Client: A tryptophan lies among other aromatics on the strands at this site. The target is a lipocalin-like domain-containing protein from Flavobacteriaceae, with this sequence: MKYTLLILLLTFTSLNTFGQDSDRTYLRHDHNYSTTYSYGITEITIHSDSTFTWKSWNVNNKKEWKTYKEYEPEISNGKITRNGEYYILTEYRNGNKTDFNWTVKFNDKRLNFYYPNKNEKLKISAKYKRI

My starting minibinder is: MKSAEELEKEIERLAKELIEALKNGASDEEIQKLKDKRGERVSRYQAIVGDGEDNDTVYDYFVEIQKELKKR

Structure prediction before any mutation:
Amino acid sequence: MKYTLLILLLTFTSLNTFGQDSDRTYLRHDHNYSTTYSYGITEITIHSDSTFTWKSWNVNNKKEWKTYKEYEPEISNGKITRNGEYYILTEYRNGNKTDFNWTVKFNDKRLNFYYPNKNEKLKISAKYKRI
Amino acid sequence: MKSAEELEKEIERLAKELIEALKNGASDEEIQKLKDKRGERVSRYQAIVGDGEDNDTVYDYFVEIQKELKKR
Repeated sequence: MKYTLLILLLTFTSLNTFGQDSDRTYLRHDHNYSTTYSYGITEITIHSDSTFTWKSWNVNNKKEWKTYKEYEPEISNGKITRNGEYYILTEYRNGNKTDFNWTVKFNDKRLNFYYPNKNEKLKISAKYKRI
Repeated sequence: MKSAEELEKEIERLAKELIEALKNGASDEEIQKLKDKRGERVSRYQAIVGDGEDNDTVYDYFVEIQKELKKR
């Protein structure tokens, strides 16, 4: 119930924004080698108000991955800031920053993650495709 | 927690703790607590890292953990 109300509030705020670009949603799915195997699906939605929504699902196996929307996701939200040619996604929970932030680039087709290597230069990692 | 590298290090640390606890016959409660901690972090890690790392320690430890769990 609480999360449903929060989601509705975020949706309502977005509907009040005039002249903004539409949301962009990027999808990735891959094996999840946690304690038990699962197949993970992640959607990242970039909003025109410089916020993001992160949704994740786990299904039993790769063959079932397309059924993911039949299940409730785990949802996180946050704010987007710019750092040079990159964007920083910073997770917020109950109005407070969490320990999680990510460096990304995105365009009309893809959203890609970057993290520093041994020389602290950013190396491309997870690649998300726009849907 | 700052980055994928820090998350990877924590996942490895939790894997080592879990394997040691399993080998030492720790309680089901302690084992489940470690499984939950590691699992949460692995899920976040898998969402932000790509394939192609030469040293895929997350998978290697997953295999080792499965072997120890089957002994129980």

How do they meet?

Consultant: Every structure and outcome here is a computed prediction, with no assay behind it. That tryptophan is the target's W102, which joins W54 and F113 around the binder's I48, in helix 2. Binder helix 1 lies against target F100 and Y115, while helix 3 covers the target's Y33 to Y37 stretch, largely a loop. Each round is compared with the baseline, the best design so far.

Client: What does F62L do in helix 3?

Consultant: The calculation strongly disfavors it. The phenylalanine packs against all five target residues from Y33 to Y37. The leucine variant cannot be placed with confidence, so its contacts are unknown, but a smaller side chain may be unable to replace that broad ring.

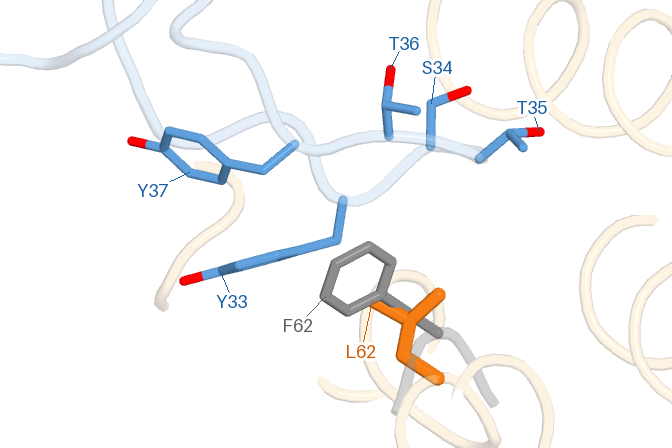
F62L laid onto the earlier pose beside target Y33 to Y37, with the old side chain gray, the new one orange and target residues blue. The close-ups each come from a single predicted structure, whose polar contacts are dashed; only those that persist from model to model count as bonds in the text.

Client: And A4I, in helix 1?

Consultant: It comes out about level. Alanine touches target Y115, and isoleucine reaches W102 as well. The binder's first two residues also gain contacts, but its R44 leaves target F100, so gains and losses may cancel.

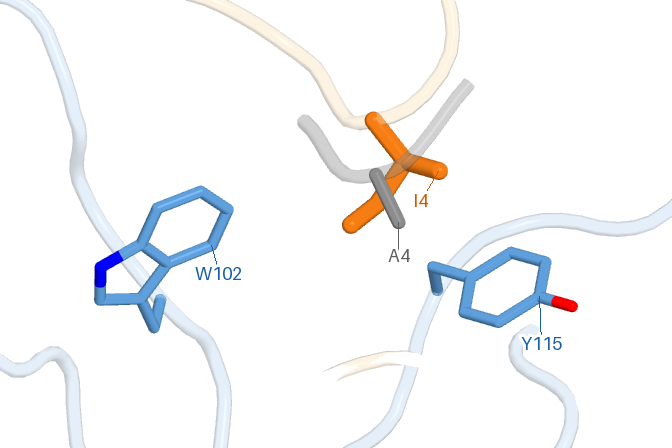
A4I with target W102 and Y115.

Client: What about E5L, next door?

Consultant: This is favored by the calculation and joins the baseline. Glutamate has no steady target contact, while leucine grazes target Y115 and P116. A nonpolar group may suit those rings better than a charge, though so light a touch explains little.

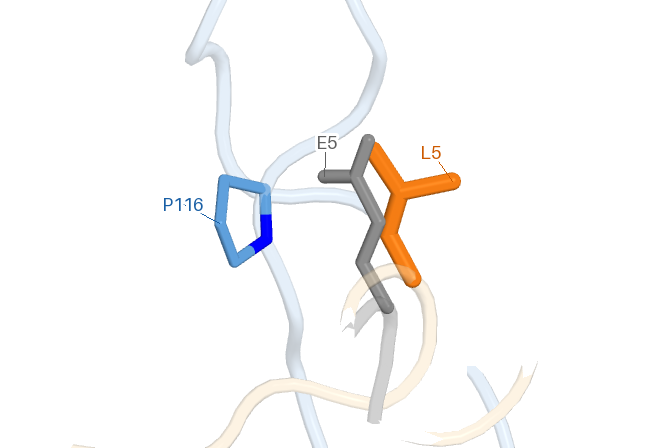
E5L with target P116.

Client: How does F62S fare?

Consultant: It is heavily disfavored. Serine hydrogen-bonds to the backbone of target Y33 and S34, and other binder residues pick up contacts, but the ring's wide packing is gone. Taken with leucine, this suggests the loop needs broad coverage that small polar contacts cannot replace.

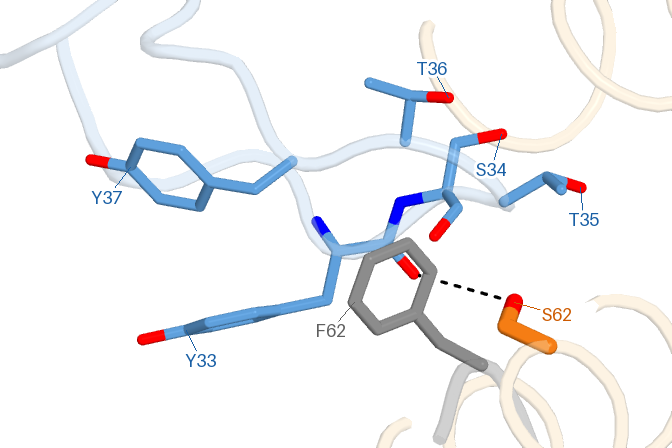
F62S with target Y33 to Y37.

Client: What happens with R38H in helix 2?

Consultant: The calculation is indifferent. Arginine only brushes target Y33 and S34, whereas histidine rests on T35. Binder R41 gains target F100, but F62 loses T36, which looks like an even trade.

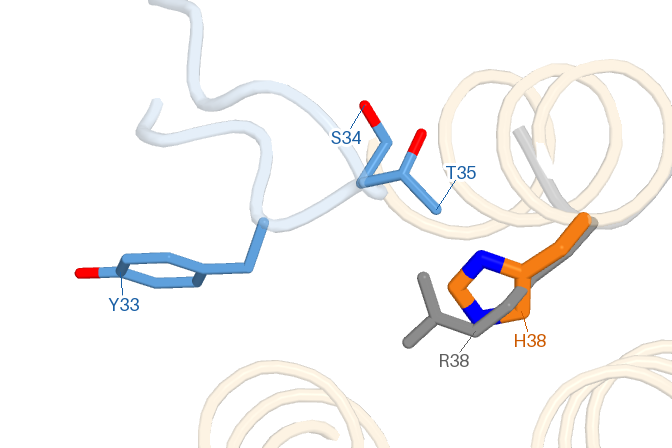
R38H with target Y33, S34 and T35.

Client: And Q46K, further along that helix?

Consultant: That change is disfavored. Glutamine packs on target D30 and hydrogen-bonds to its backbone. Lysine forms a salt bridge with D30 instead, but brings a positive charge close to target R28. Its own backbone bond to R28 survives, while that of binder V49 is lost. Repulsion and the missing bond plausibly outweigh the bridge.

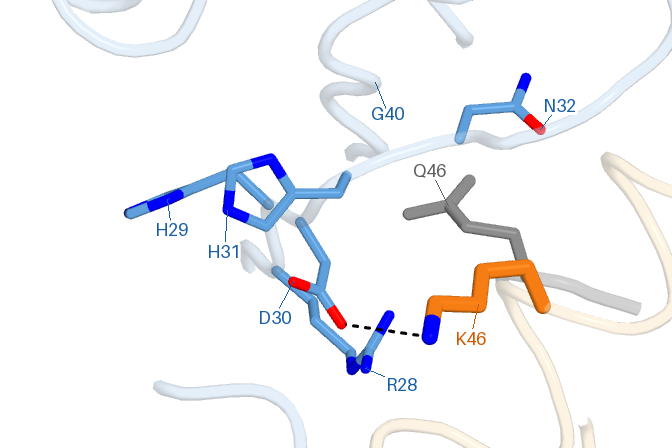
Q46K with target R28 to N32 and G40.

Client: What does I48L do among the aromatics?

Consultant: The calculation disfavors it. Both residues pack on target W102 and F113 and make backbone hydrogen bonds with S125 and A126, so the contacts do not explain the drop. Leucine branches farther from the backbone, which may fit this pocket less well.

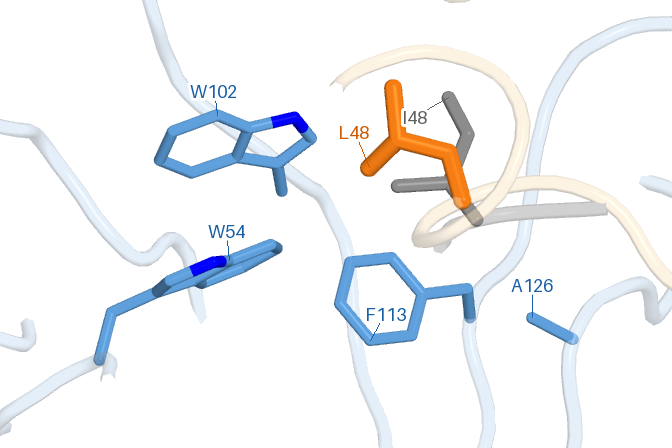
I48L with target W54, W102, F113 and A126.

Client: How about M1R, at the start of the chain?

Consultant: It makes no real difference. Arginine lies against target N101 just as methionine does, with no salt bridge to show for its charge. Binder R44 loses target F100 at no evident cost.

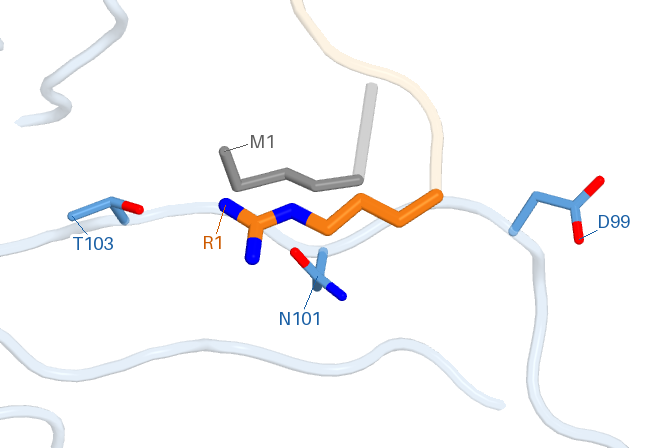
M1R with target D99, N101 and T103.

Client: And I48V?

Consultant: Valine is favored by the calculation and is carried forward. It keeps target W102, F113 and the bonds with S125 and A126, and adds W54, which isoleucine does not touch in the preceding baseline. Binder R38 also gains a bond to the target's S34 backbone, while Q66 loses one to T35. Since valine beats isoleucine and leucine trails it, I infer that the pocket suits a compact side chain branched near the backbone.

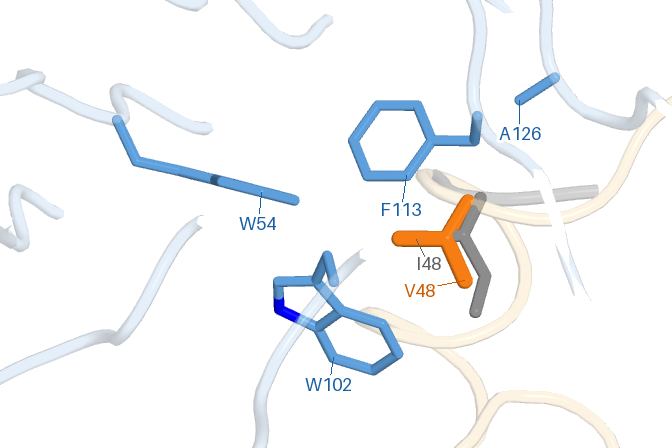
I48V with target W54, W102, F113 and A126.

Client: What comes of L5M?

Consultant: The result is essentially unchanged. Methionine settles on target P116, where leucine only skims Y115 and P116, but binder D51 loses its salt bridge with target R28. Either nonpolar chain seems adequate, and leucine stays.

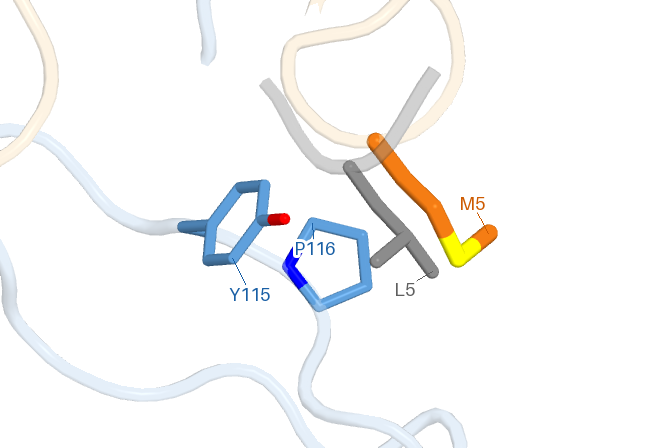
L5M with target Y115 and P116.

Client: What about R38Y?

Consultant: The calculation favors it, making this the new baseline. Arginine's hydrogen bond to the target's S34 backbone gives way to tyrosine packing on T35. Binder Q46 now packs on target Y33 and bonds to N32 and the Y33 backbone, although binder K2 and G39 lose contacts. Histidine also reaches T35 without benefit, so the gain may come from the way Q46 settles.

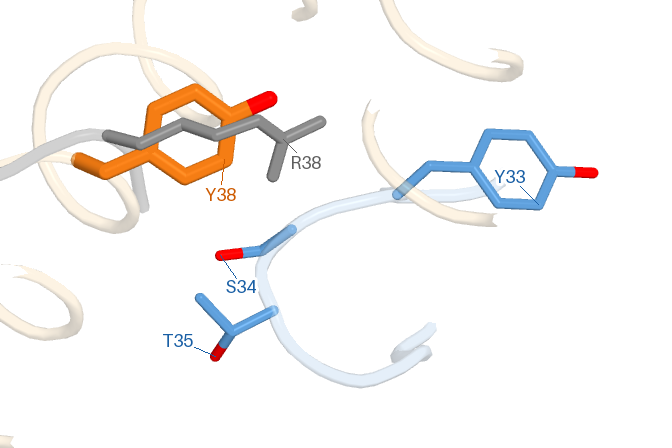
R38Y with target Y33, S34 and T35.

Client: And V42Q, one helical turn on?

Consultant: It is disfavored by the calculation. Valine packs on target S34, and glutamine extends to Y33 too, but binder Q46 loses its contacts with N32 and Y33. The longer side chain may crowd out that neighbor.

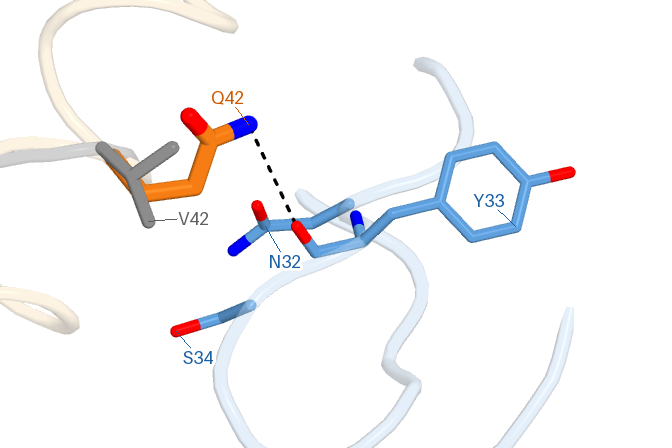
V42Q with target N32, Y33 and S34.

Client: How does K35S do, earlier in helix 2?

Consultant: It is neither favored nor disfavored. Lysine lies against target T35, and serine hardly reaches it, so that contact appears to contribute little.

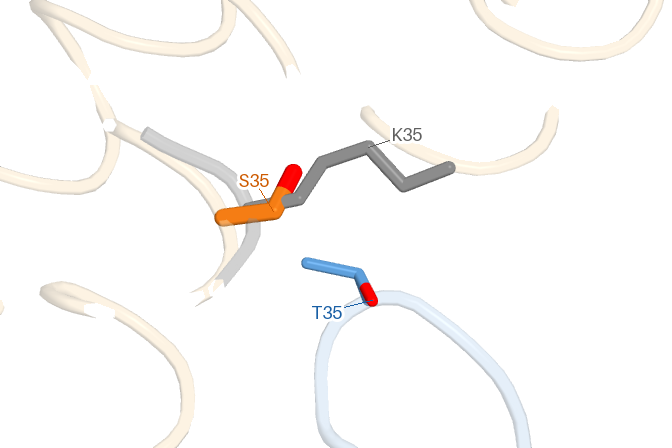
K35S with target T35.

Client: What if the hydroxyl goes, with Y38F?

Consultant: Phenylalanine is disfavored. It keeps target T35 and adds S34, and binder K2 regains contacts, yet Q46 abandons target N32 and Y33 for D30. The hydroxyl has no evident hydrogen bond to the target, so its role may be indirect. As with V42Q, losing that Q46 arrangement accompanies a poorer result.

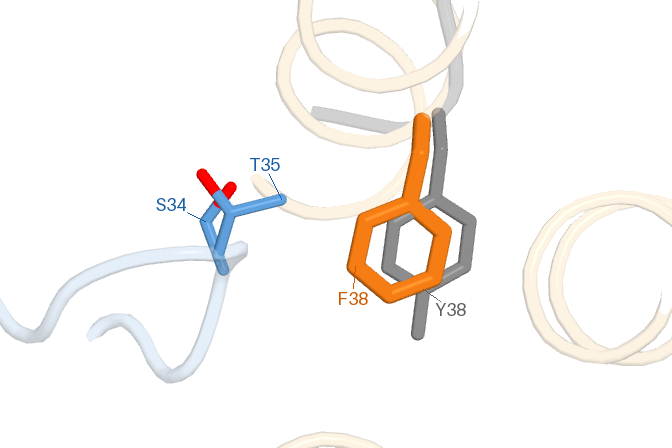
Y38F with target S34 and T35.

Client: And L5F?

Consultant: The calculation has no preference. Leucine packs on target P116 in this baseline, while phenylalanine makes only glancing contact with Y115 and P116. Three nonpolar residues now perform alike here, suggesting that shape matters little.

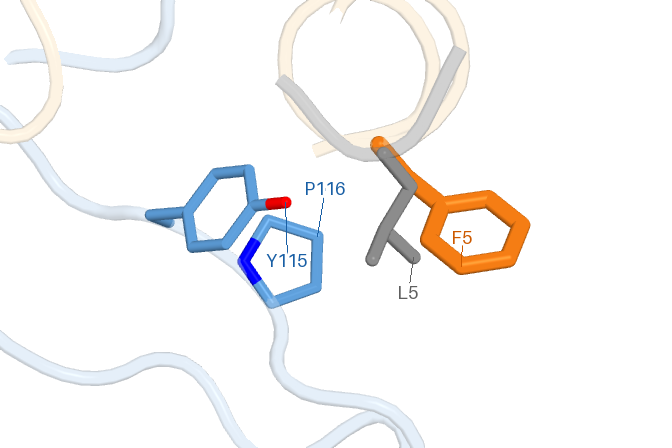
L5F with target Y115 and P116.

Client: What does A4E do?

Consultant: Things stay about even. Glutamate leans on target Y115 as alanine does, and binder R44 loses its packing on W102. With isoleucine also neutral, this position seems tolerant of both bulk and charge.

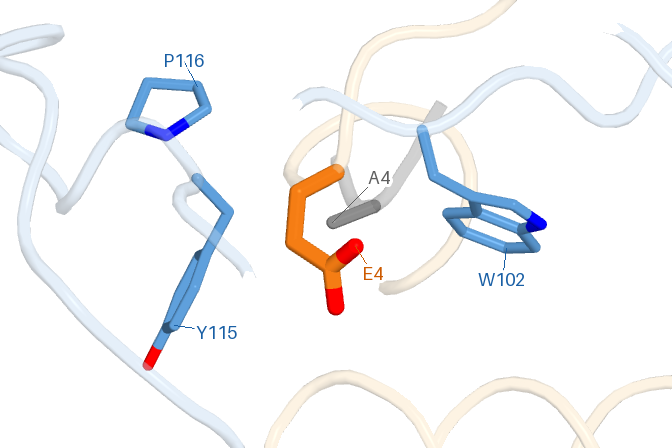
A4E with target W102, Y115 and P116.

Client: How about G50K, in the loop after helix 2?

Consultant: This one is disfavored by the calculation. Glycine lightly touches target R28 and A126, whereas lysine packs on S125. The contacts give no clear cause, but the turn may need glycine's backbone freedom, or a positive charge may be unwelcome near R28.

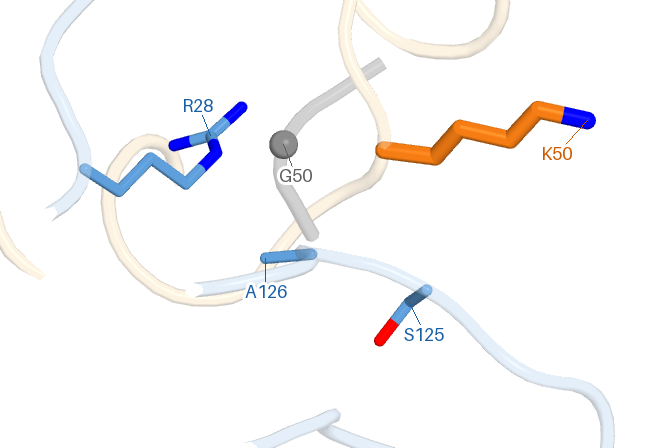
G50K with target R28, S125 and A126.

Client: And M1I?

Consultant: It leaves the outcome much the same. Methionine here makes a backbone hydrogen bond to target N101 and packs on T103 and L122, while isoleucine only packs on N101. As with arginine, the side chain at this tip seems to matter little.

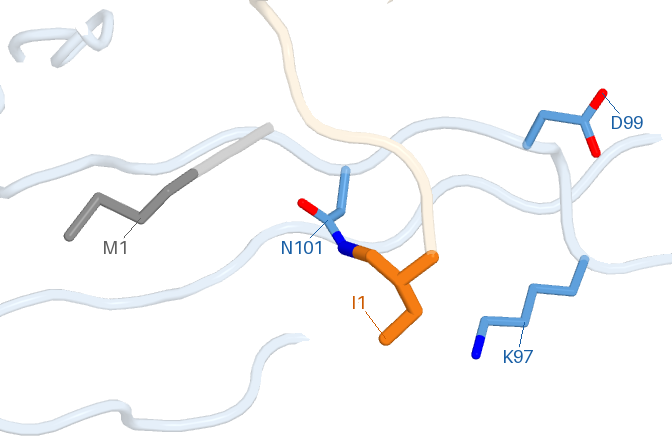
M1I with target K97, D99 and N101, the old binder laid onto the new pose.

Client: Which design comes out best overall?

Consultant: The one carrying E5L, R38Y and I48V. The calculation strongly favors it over the start, and its interface is predicted with confidence. Its sequence is: MKSALELEKEIERLAKELIEALKNGASDEEIQKLKDKYGERVSRYQAVVGDGEDNDTVYDYFVEIQKELKKR

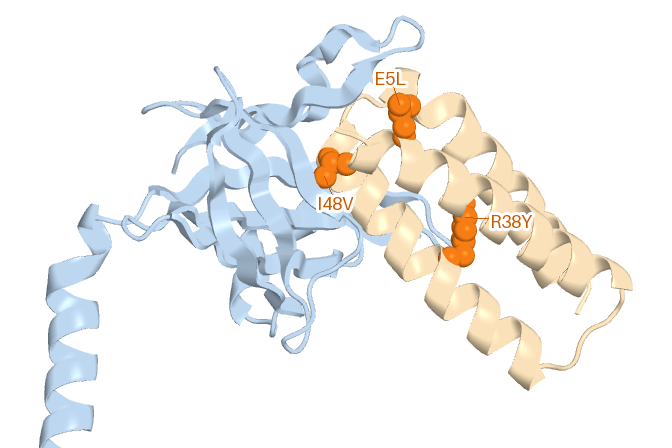
The final complex, target pale blue and binder pale orange, with side chains that differ from the start as orange spheres.

Client: So what does this target want from a binder?

Consultant: The predictions favor two anchors. One is a compact valine at binder position 48, among target W54, W102 and F113, with its backbone bonded to S125 and A126. The other is phenylalanine at 62, spread over the target's Y33 to Y37 stretch. Beside that stretch, they favor tyrosine at 38, valine at 42 and a neutral glutamine at 46 that can bond to target N32 and Y33. Glycine suits 50, and a nonpolar residue suits 5, near target P116. Binder E40 and R44 form modelled salt bridges with target R93 and E91, though neither is varied here.

Positions 1, 4 and 35 tolerate the changes tried. The predictions argue most strongly against leucine or serine at 62, and also against leucine at 48, lysine at 46 or 50 near target R28, and changes at 38 or 42 that draw Q46 away from target N32 and Y33.